# Substitutions in a minibinder against a bacterial methyltransferase domain-containing protein

The target is a methyltransferase domain-containing protein from bacteria.

Target sequence: MSERLRGVVDRLGVLPDDRVLEVGCGQGVAATMVCELLTTGTLTAIDRSVKMVEAATRRNAAHVASGKAEFLIASLEDANLGDRRFDLVFAVRVGLFHRDPGRAHALVRPWLAPGARVLSFFDVPV

Starting binder sequence: VLFAGKDLVPMSPEAIFQAYLDNHEKLKKELEAKGATPGEILKFSDEYDDKFFDLLDEVAEVLAQ

Predicted structure:
């Protein structure tokens, strides 16, 4: 799991000043890896599960304290991220991106900065 | 097969993805036929995803032994 997630994160091409959105952050493992690549950039992560967001926040407590990361309880369908704009949006094992990619992309579109990339991964162990 | 519960025979990533989509659609249609609301379908889909990926990882761990 973690080794495959590292492979995913490496393929994202995270730049040090990217504003990153992770949809479906789970326990925050990928979020930690992304935060290690950021200097002036930030990570916003959402998950519908209160328990997952609590775990992700604990795992990434230093990044939350520094203001590099924030973890929000929200589903993509119900999220309100306001005027935030992201340079990179990614999701790992978020079924909506696979069952209905047009809808998933439409839901994130309001928060995309010019030139933003949206990447989704089904992530099957090999 | 992941949903058959009988043999731990490996499936290709493409077959796994197709099984994920097909089985979700089948179960969703069964729920719709019983009058499930859009909210109930959303809840089912979330639970389906959790169970599918947990099973997938469990099978992968067994095969790695």
């Amino acid at each position: 799991m973690s080794e495959r997630l590292r492979g995913v994160v490496d393929r994202l091409g995270v730049l040090p000043d990217d504003r990153v959105l992770e949809v479906g952050c789970g326990q925050g493992v990928a979020a930690t890896m992304v935060c290690e690549l950021l200097t002036t950039g930030t990570l916003t992560a959402i998950d519908r599960s209160v328990k997952m967001v609590e775990a992700a926040t604990r795992r990434n407590a230093a990044h939350v304290a520094s203001g590099k990361a924030e973890f929000l309880i929200a589903s993509l369908e119900d999220a309100n991220l306001g005027d935030r704009r992201f340079d990179l949006v990614f999701a790992v094992r978020v079924g909506l991106f696979h069952r209905d990619p047009g809808r998933a992309h439409a839901l994130v579109r309001p928060w995309l900065a010019p030139g933003a990339r949206v990447l989704s991964f089904f992530d099957v162990p090999v | 097969v992941l949903f058959a519960g009988k043999d731990l025979v490996p499936m290709s990533p493409e077959a796994i993805f197709q099984a994920y989509l097909d089985n979700h659609e089948k179960l969703k249609k069964e729920l719709e036929a019983k009058g499930a609301t859009p909210g109930e379908i959303l809840k089912f889909s979330d639970e389906y995803d959790d169970k599918f990926f947990d099973l997938l990882d469990e099978v992968a761990e067994v095969l790695a032994q």

All structures and effects reported here come from computational prediction, not from measurement.

## D to H at position 46

In the starting design, D46 in the binder's second helix lies against target R48 and forms a salt bridge with it. Substituting H is predicted to improve binding, and this mutant becomes the best design so far. H46 still rests on R48, makes a backbone hydrogen bond with it and hydrogen bonds to target E77. Elsewhere, binder L42 meets E77, while binder D57 loses a salt bridge to target R4. Histidine may suit a site flanked by both charges better than an acid does.

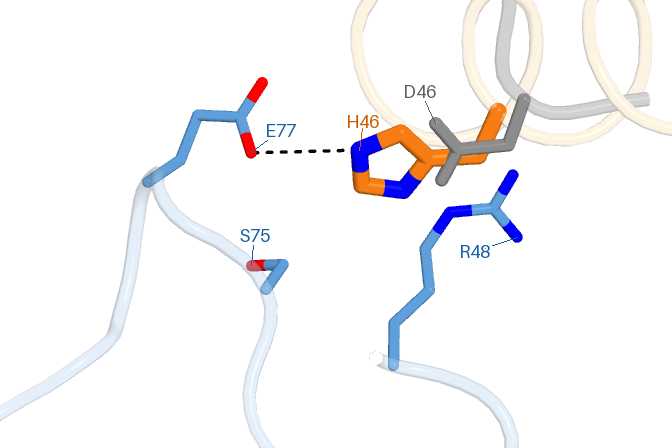
D to H at position 46, with the old side chain in gray, the new one in orange and target R48, S75 and E77 in blue. Only one of the repeated predictions is pictured each time, with dashes for its possible hydrogen bonds; the text follows the consensus of the predictions, so the two can differ.

## F to V at position 53

Binder F53, in the second helix, sits against target R93 and F122. Replacing it with V is predicted to impair binding severely, so F53 stays. The mutant cannot be placed reliably on the target. A short, branched side chain probably cannot cover the surface that the ring spans.

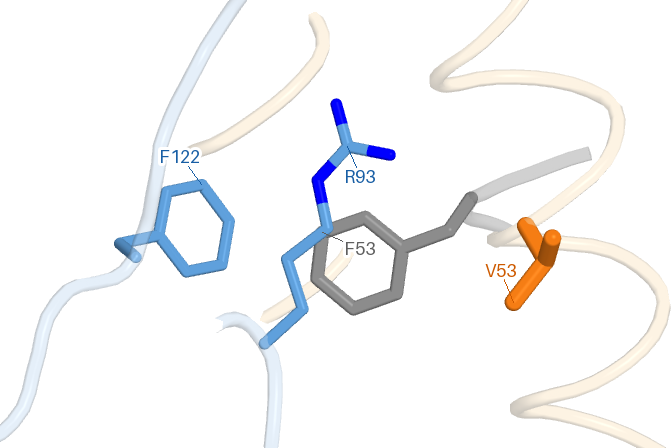
F to V at position 53, overlaid on the earlier pose beside target R93 and F122.

## D to Y at position 49

D49, also in the binder's second helix, forms a salt bridge with target R99 and a hydrogen bond with the backbone of target G95. With Y here, predicted binding is greatly impaired, and the substitution is dropped. No dependable arrangement of the complex emerges. Both the lost charge and the added bulk could contribute.

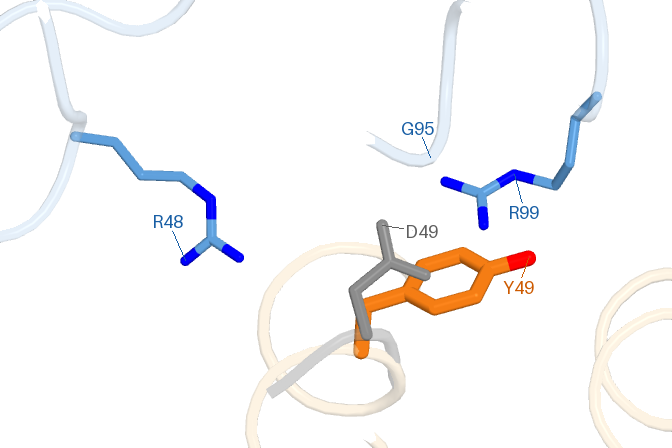
D to Y at position 49, superimposed on the earlier pose with target R48, G95 and R99.

## Y to N at position 20

In the binder's first helix, Y20 hydrogen bonds to target R99 and touches target F122. The N mutant is predicted to impair binding sharply and is set aside. Its position on the target is uncertain. Asparagine can form hydrogen bonds, but it likely lacks the reach and ring surface to engage both partners.

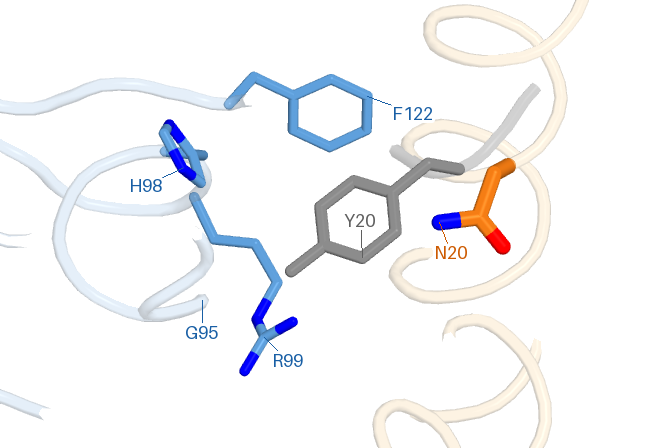
Y to N at position 20, placed on the earlier pose near target G95, H98, R99 and F122.

## D to T at position 49

This mutant puts T in place of binder D49, the partner of target R99 and the G95 backbone. A large impairment of binding is predicted, and D49 is retained. The model gives no trustworthy contacts for the mutant. Threonine is small and polar, which suggests that polarity cannot stand in for the carboxylate.

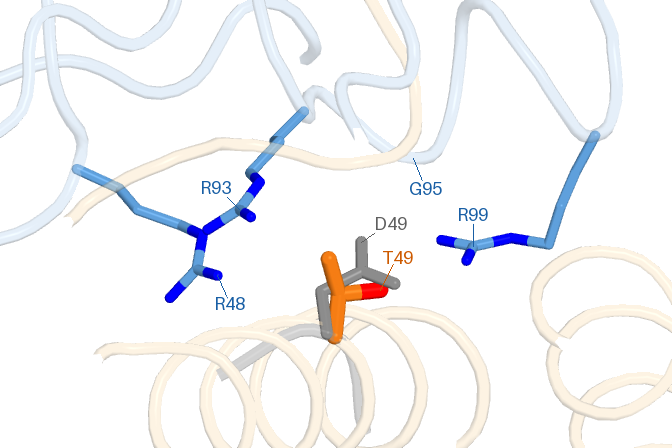
D to T at position 49, overlaid on the earlier pose with target R48, R93, G95 and R99.

## L to W at position 56

L56, in the binder's second helix, contacts target P125 in the best design so far. Changing it to W is predicted to impair binding strongly, so leucine remains. The binding geometry becomes uncertain. Both residues are hydrophobic, so the indole may simply be too large for the space.

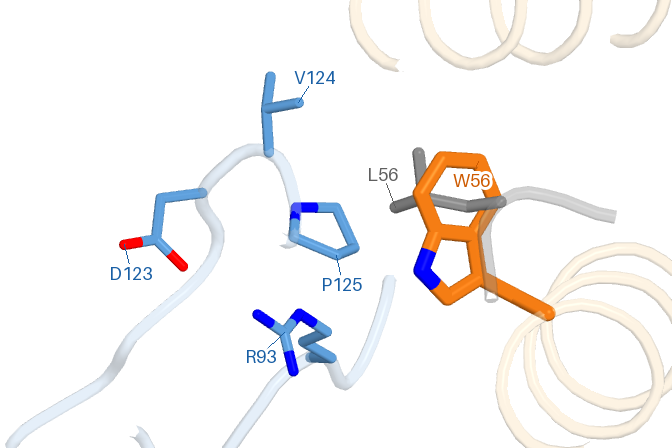
L to W at position 56, with target R93, D123, V124 and P125.

## L to E at position 42

Binder L42, earlier in the second helix, leans on target E77. The substitution to E is predicted to improve binding and is carried forward with H46. E42 keeps the contact but brings its negative charge close to target E77 and D78, and binder D49 loses its hydrogen bond to the target G95 backbone. Like charges ordinarily repel, so these contacts do not explain the gain.

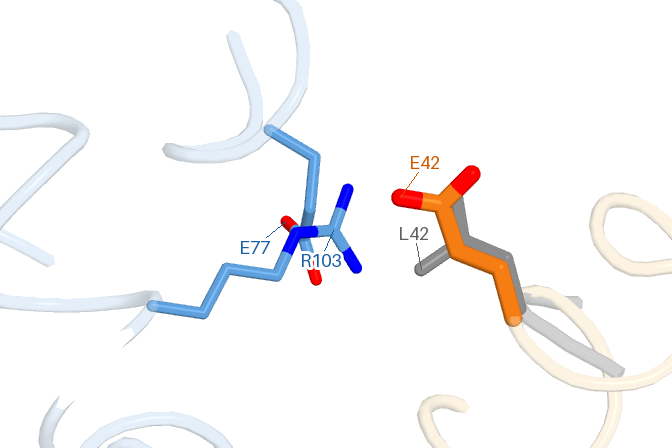
L to E at position 42, with target E77 and R103.

## D to L at position 49

In the best design so far, binder D49 retains its salt bridge to target R99. Introducing L is predicted to impair binding heavily, and the mutant is discarded. It has no well-defined placement on the target. Leucine branches much as aspartate does, so shape without charge appears insufficient.

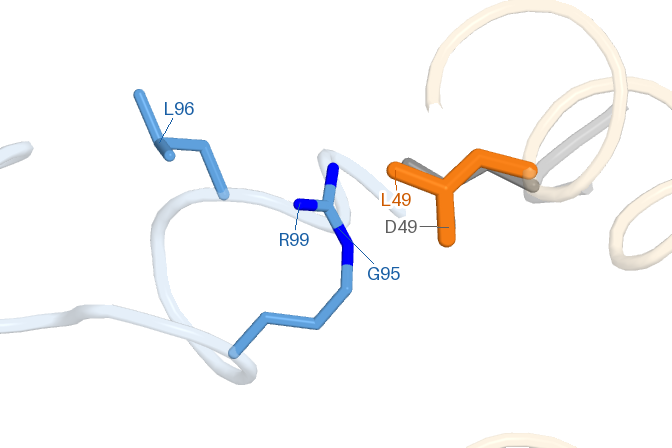
D to L at position 49, superimposed on the earlier pose beside target G95, L96 and R99.

## E to R at position 47

E47 lies in the binder's second helix and has no consistent contact with the target. Reversing its charge with R leaves predicted binding about the same, and E47 is kept. R47 finds no lasting partner either, which probably accounts for the tolerance.

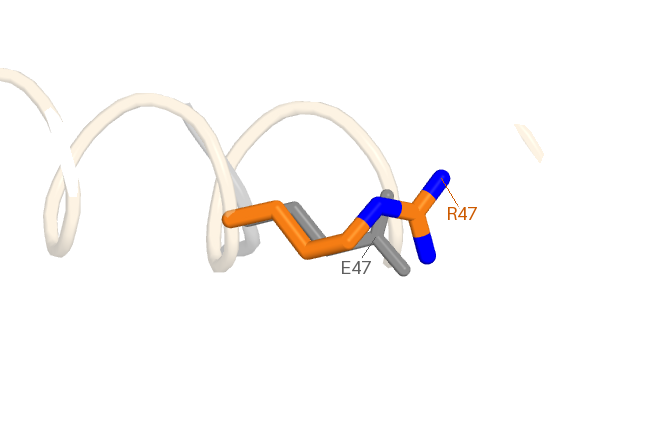
E to R at position 47, with no target residue near enough to draw.

## L to N at position 2

L2 sits in a loop at the binder's N-terminus, without a stable target contact. Here N is predicted to improve binding, and it joins E42 and H46 in the best design so far. N2 also makes no regular contact, but binder L56 now meets target R93, and binder L63 meets target P125 and V126. The benefit may be indirect, through a change in how the second helix sits.

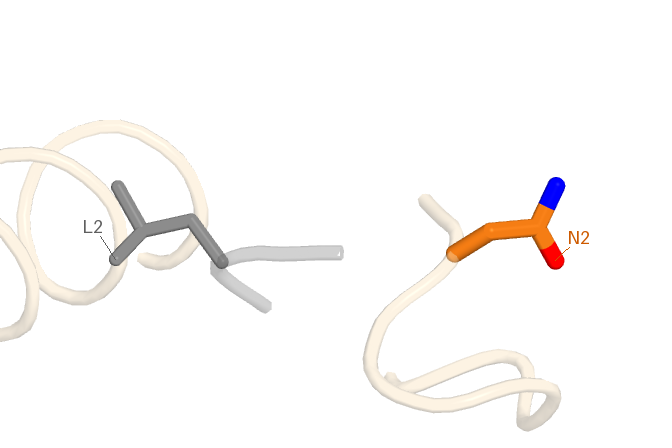
L to N at position 2, with the old binder overlaid on the new pose and no target residue close enough to show.

## H to Q at position 24

H24, in the binder's first helix, rests against target R99. Predicted binding is severely impaired by Q, and the substitution is not adopted. The model cannot position this mutant with confidence. A flexible amide may be a poor replacement for a flat ring alongside the arginine.

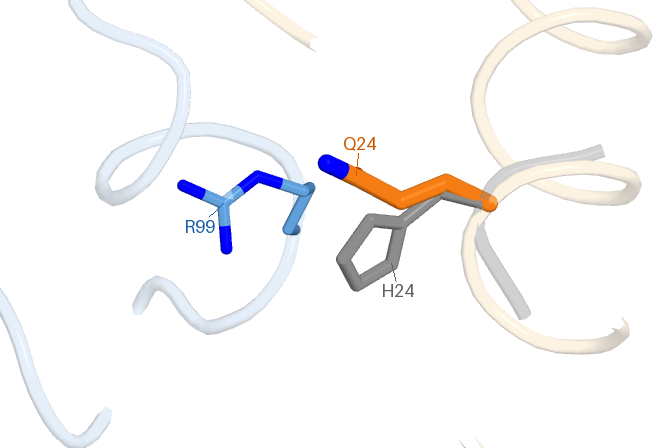
H to Q at position 24, placed on the earlier pose next to target R99.

## D to W at position 49

Here W replaces binder D49, which pairs with the charge of target R99. The substitution is predicted to impair binding greatly, so the aspartate stays. No reliable complex is obtained. Crowding is possible, but the similar result with the much smaller T points to the missing charge as a shared cause.

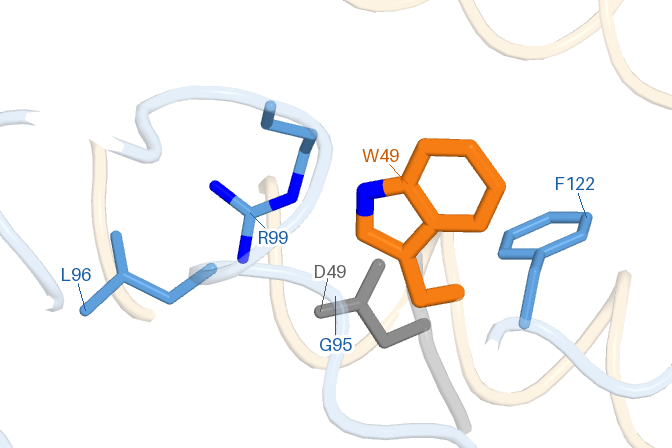
D to W at position 49, overlaid on the earlier pose with target G95, L96, R99 and F122.

## L to E at position 21

Binder L21, in the first helix, lies against target R99. The E mutant is predicted to impair binding markedly and is not carried forward. E21 only grazes target H98, although binder E42 gains a salt bridge to target R103. The new acid does not pair with R99, suggesting that this position serves the arginine better through nonpolar packing.

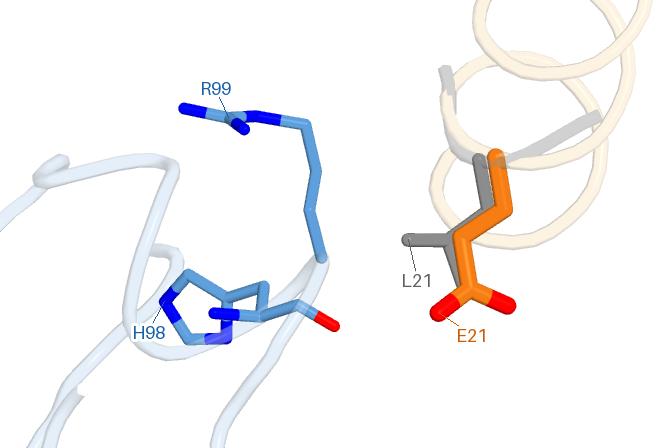
L to E at position 21, with target H98 and R99.

## D to L at position 50

D50, in the binder's second helix, forms a salt bridge with target R48. Exchanging it for L is predicted to impair binding by a wide margin, and D50 remains. L50 has no persistent target contact. Binder H46 also loses its hydrogen bonds to target R48 and E77, and binder L63 leaves target V126. The salt bridge may therefore help hold the helix in position.

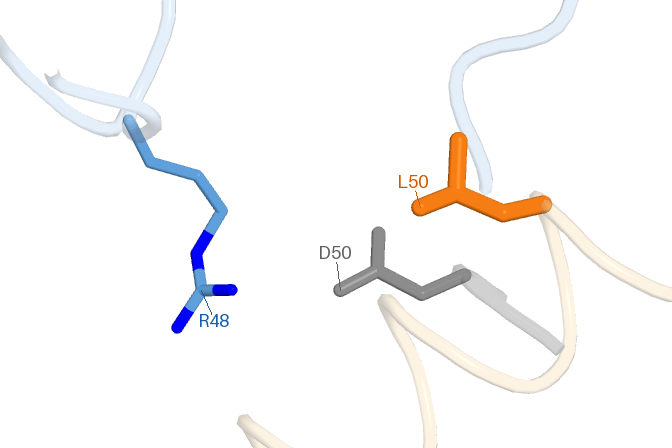
D to L at position 50, beside target R48.

## D to G at position 49

Substituting G removes the side chain that links binder D49 to target R99. This is predicted to impair binding drastically, and the mutant is dropped. Its contacts cannot be assigned with confidence. Glycine adds no bulk, which again implicates the lost carboxylate, though it may also destabilize the helix.

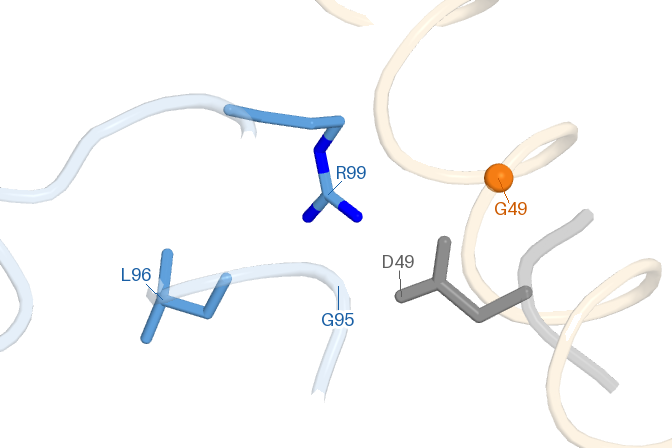
D to G at position 49, with target G95, L96 and R99.

## Y to A at position 20

In the best design so far, binder Y20 hydrogen bonds to target R99 and lies against both R99 and F122. Truncation to A is predicted to impair binding severely, so Y20 is retained. The model settles on no convincing placement. A methyl group presumably replaces neither the ring's packing nor the hydroxyl's bond.

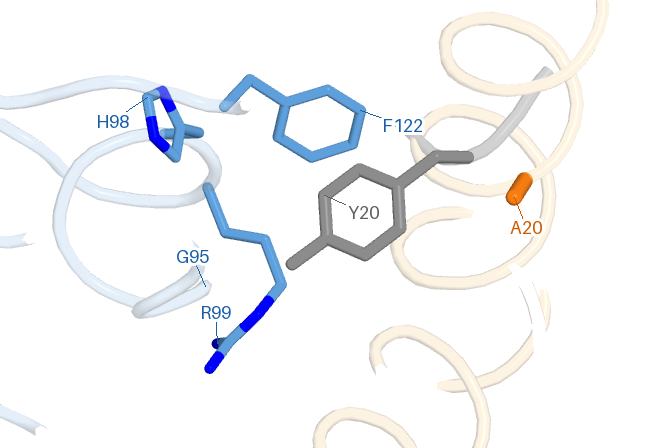
Y to A at position 20, superimposed on the earlier pose with target G95, H98, R99 and F122.

## Y to E at position 20

Binder Y20, in contact with target R99 and F122, is replaced by E. Binding is predicted to be strongly impaired, and the tyrosine stays. The bound arrangement is unresolved. Glutamate could in principle pair with R99, but together with the N and A mutants, this result suggests a need for tyrosine's ring and reach.

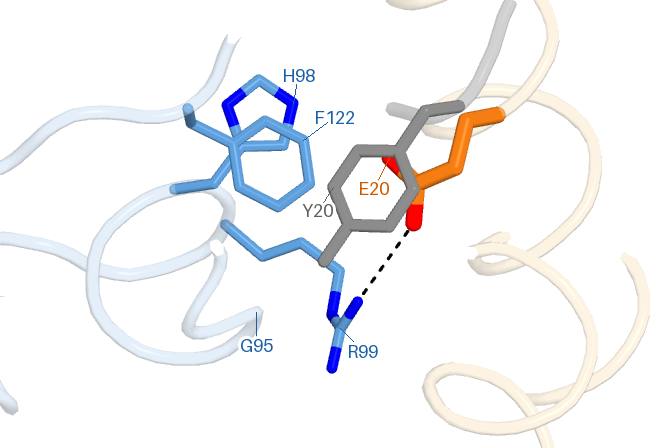
Y to E at position 20, near target G95, H98, R99 and F122.

## F to Y at position 17

F17, in the binder's first helix, touches target H98 and F122. The change to Y has little effect on predicted binding, and F17 is kept. Y17 holds the same partners, while binder L21 gains contact with H98 and binder L56 loses contact with target V124. The shared ring likely does the work, with the hydroxyl merely tolerated.

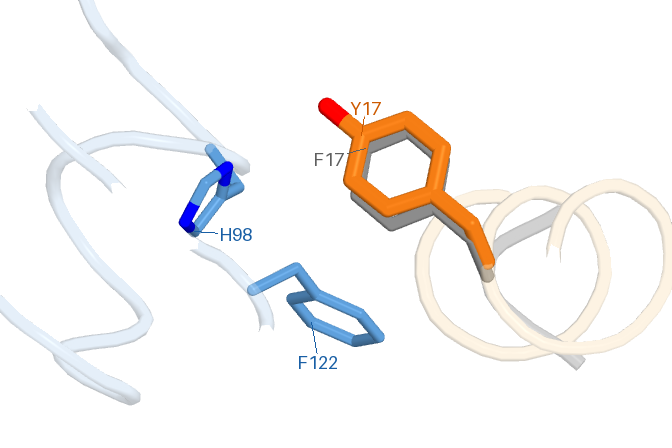
F to Y at position 17, with target H98 and F122.

## D to W at position 50

This mutant carries W in place of binder D50, the salt-bridge partner of target R48. It is predicted to impair binding, though less than L at this position, and is not kept. W50 makes no sustained target contact, binder H46 loses its backbone hydrogen bond with R48, and binder E42 is no longer close to target D78. As with L, the lost charge pair is the likely cause.

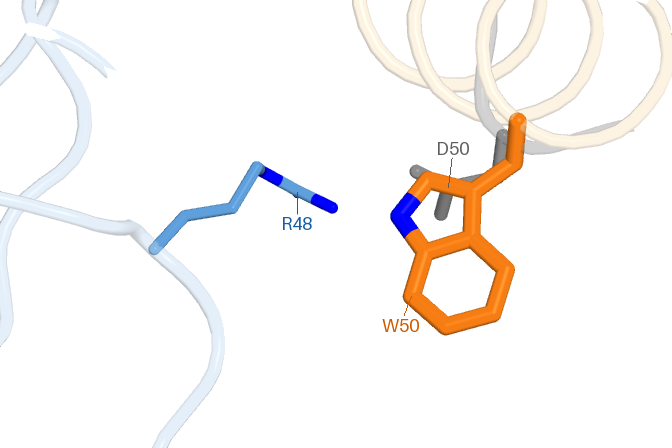
D to W at position 50, next to target R48.

## The final design: L to N at position 2, L to E at position 42 and D to H at position 46

The best design overall combines these three substitutions. Together they are predicted to improve binding greatly over the starting design, and the interface is modelled with confidence.

Final binder sequence: VNFAGKDLVPMSPEAIFQAYLDNHEKLKKELEAKGATPGEIEKFSHEYDDKFFDLLDEVAEVLAQ

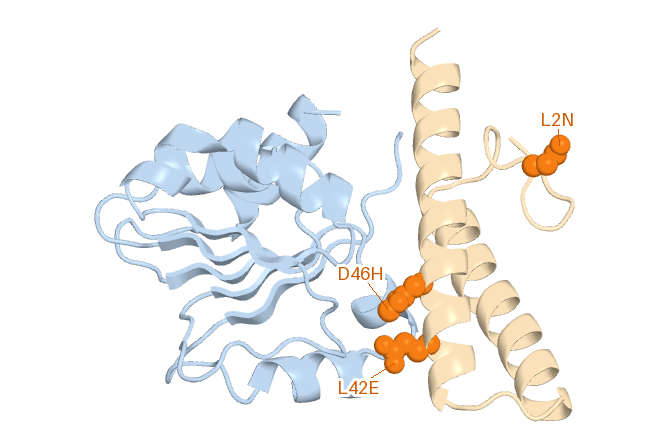
The whole final complex, with the target in pale blue, the binder in pale orange and the side chains that differ from the start as orange spheres.

The predictions favor a binder that meets the target's arginines with both charge and packing. Target R99 calls for an acid at binder position 49, supported by Y20, a nonpolar L21 and the ring of H24. Target R48 favors an acid at binder position 50 and histidine at 46, which also reaches target E77. Binder D57 pairs with target R93, although this position is untested.

Around target F122, the predictions favor aromatic rings at binder positions 20 and 53, and accept either F or Y at 17. Leucine is preferred to tryptophan at 56, beside target P125. Binder P13, I16, F52, A60 and L63 complete the nonpolar contact with the target loop from F122 to V126, but their individual contributions are untested. Binder N2 and E42 are favored for reasons that their own contacts do not reveal.

The substitutions to avoid, on these predictions, are those that remove the charge at binder position 49 or 50, take the ring from 20, 24 or 53, add much bulk at 56, or place an acid at 21.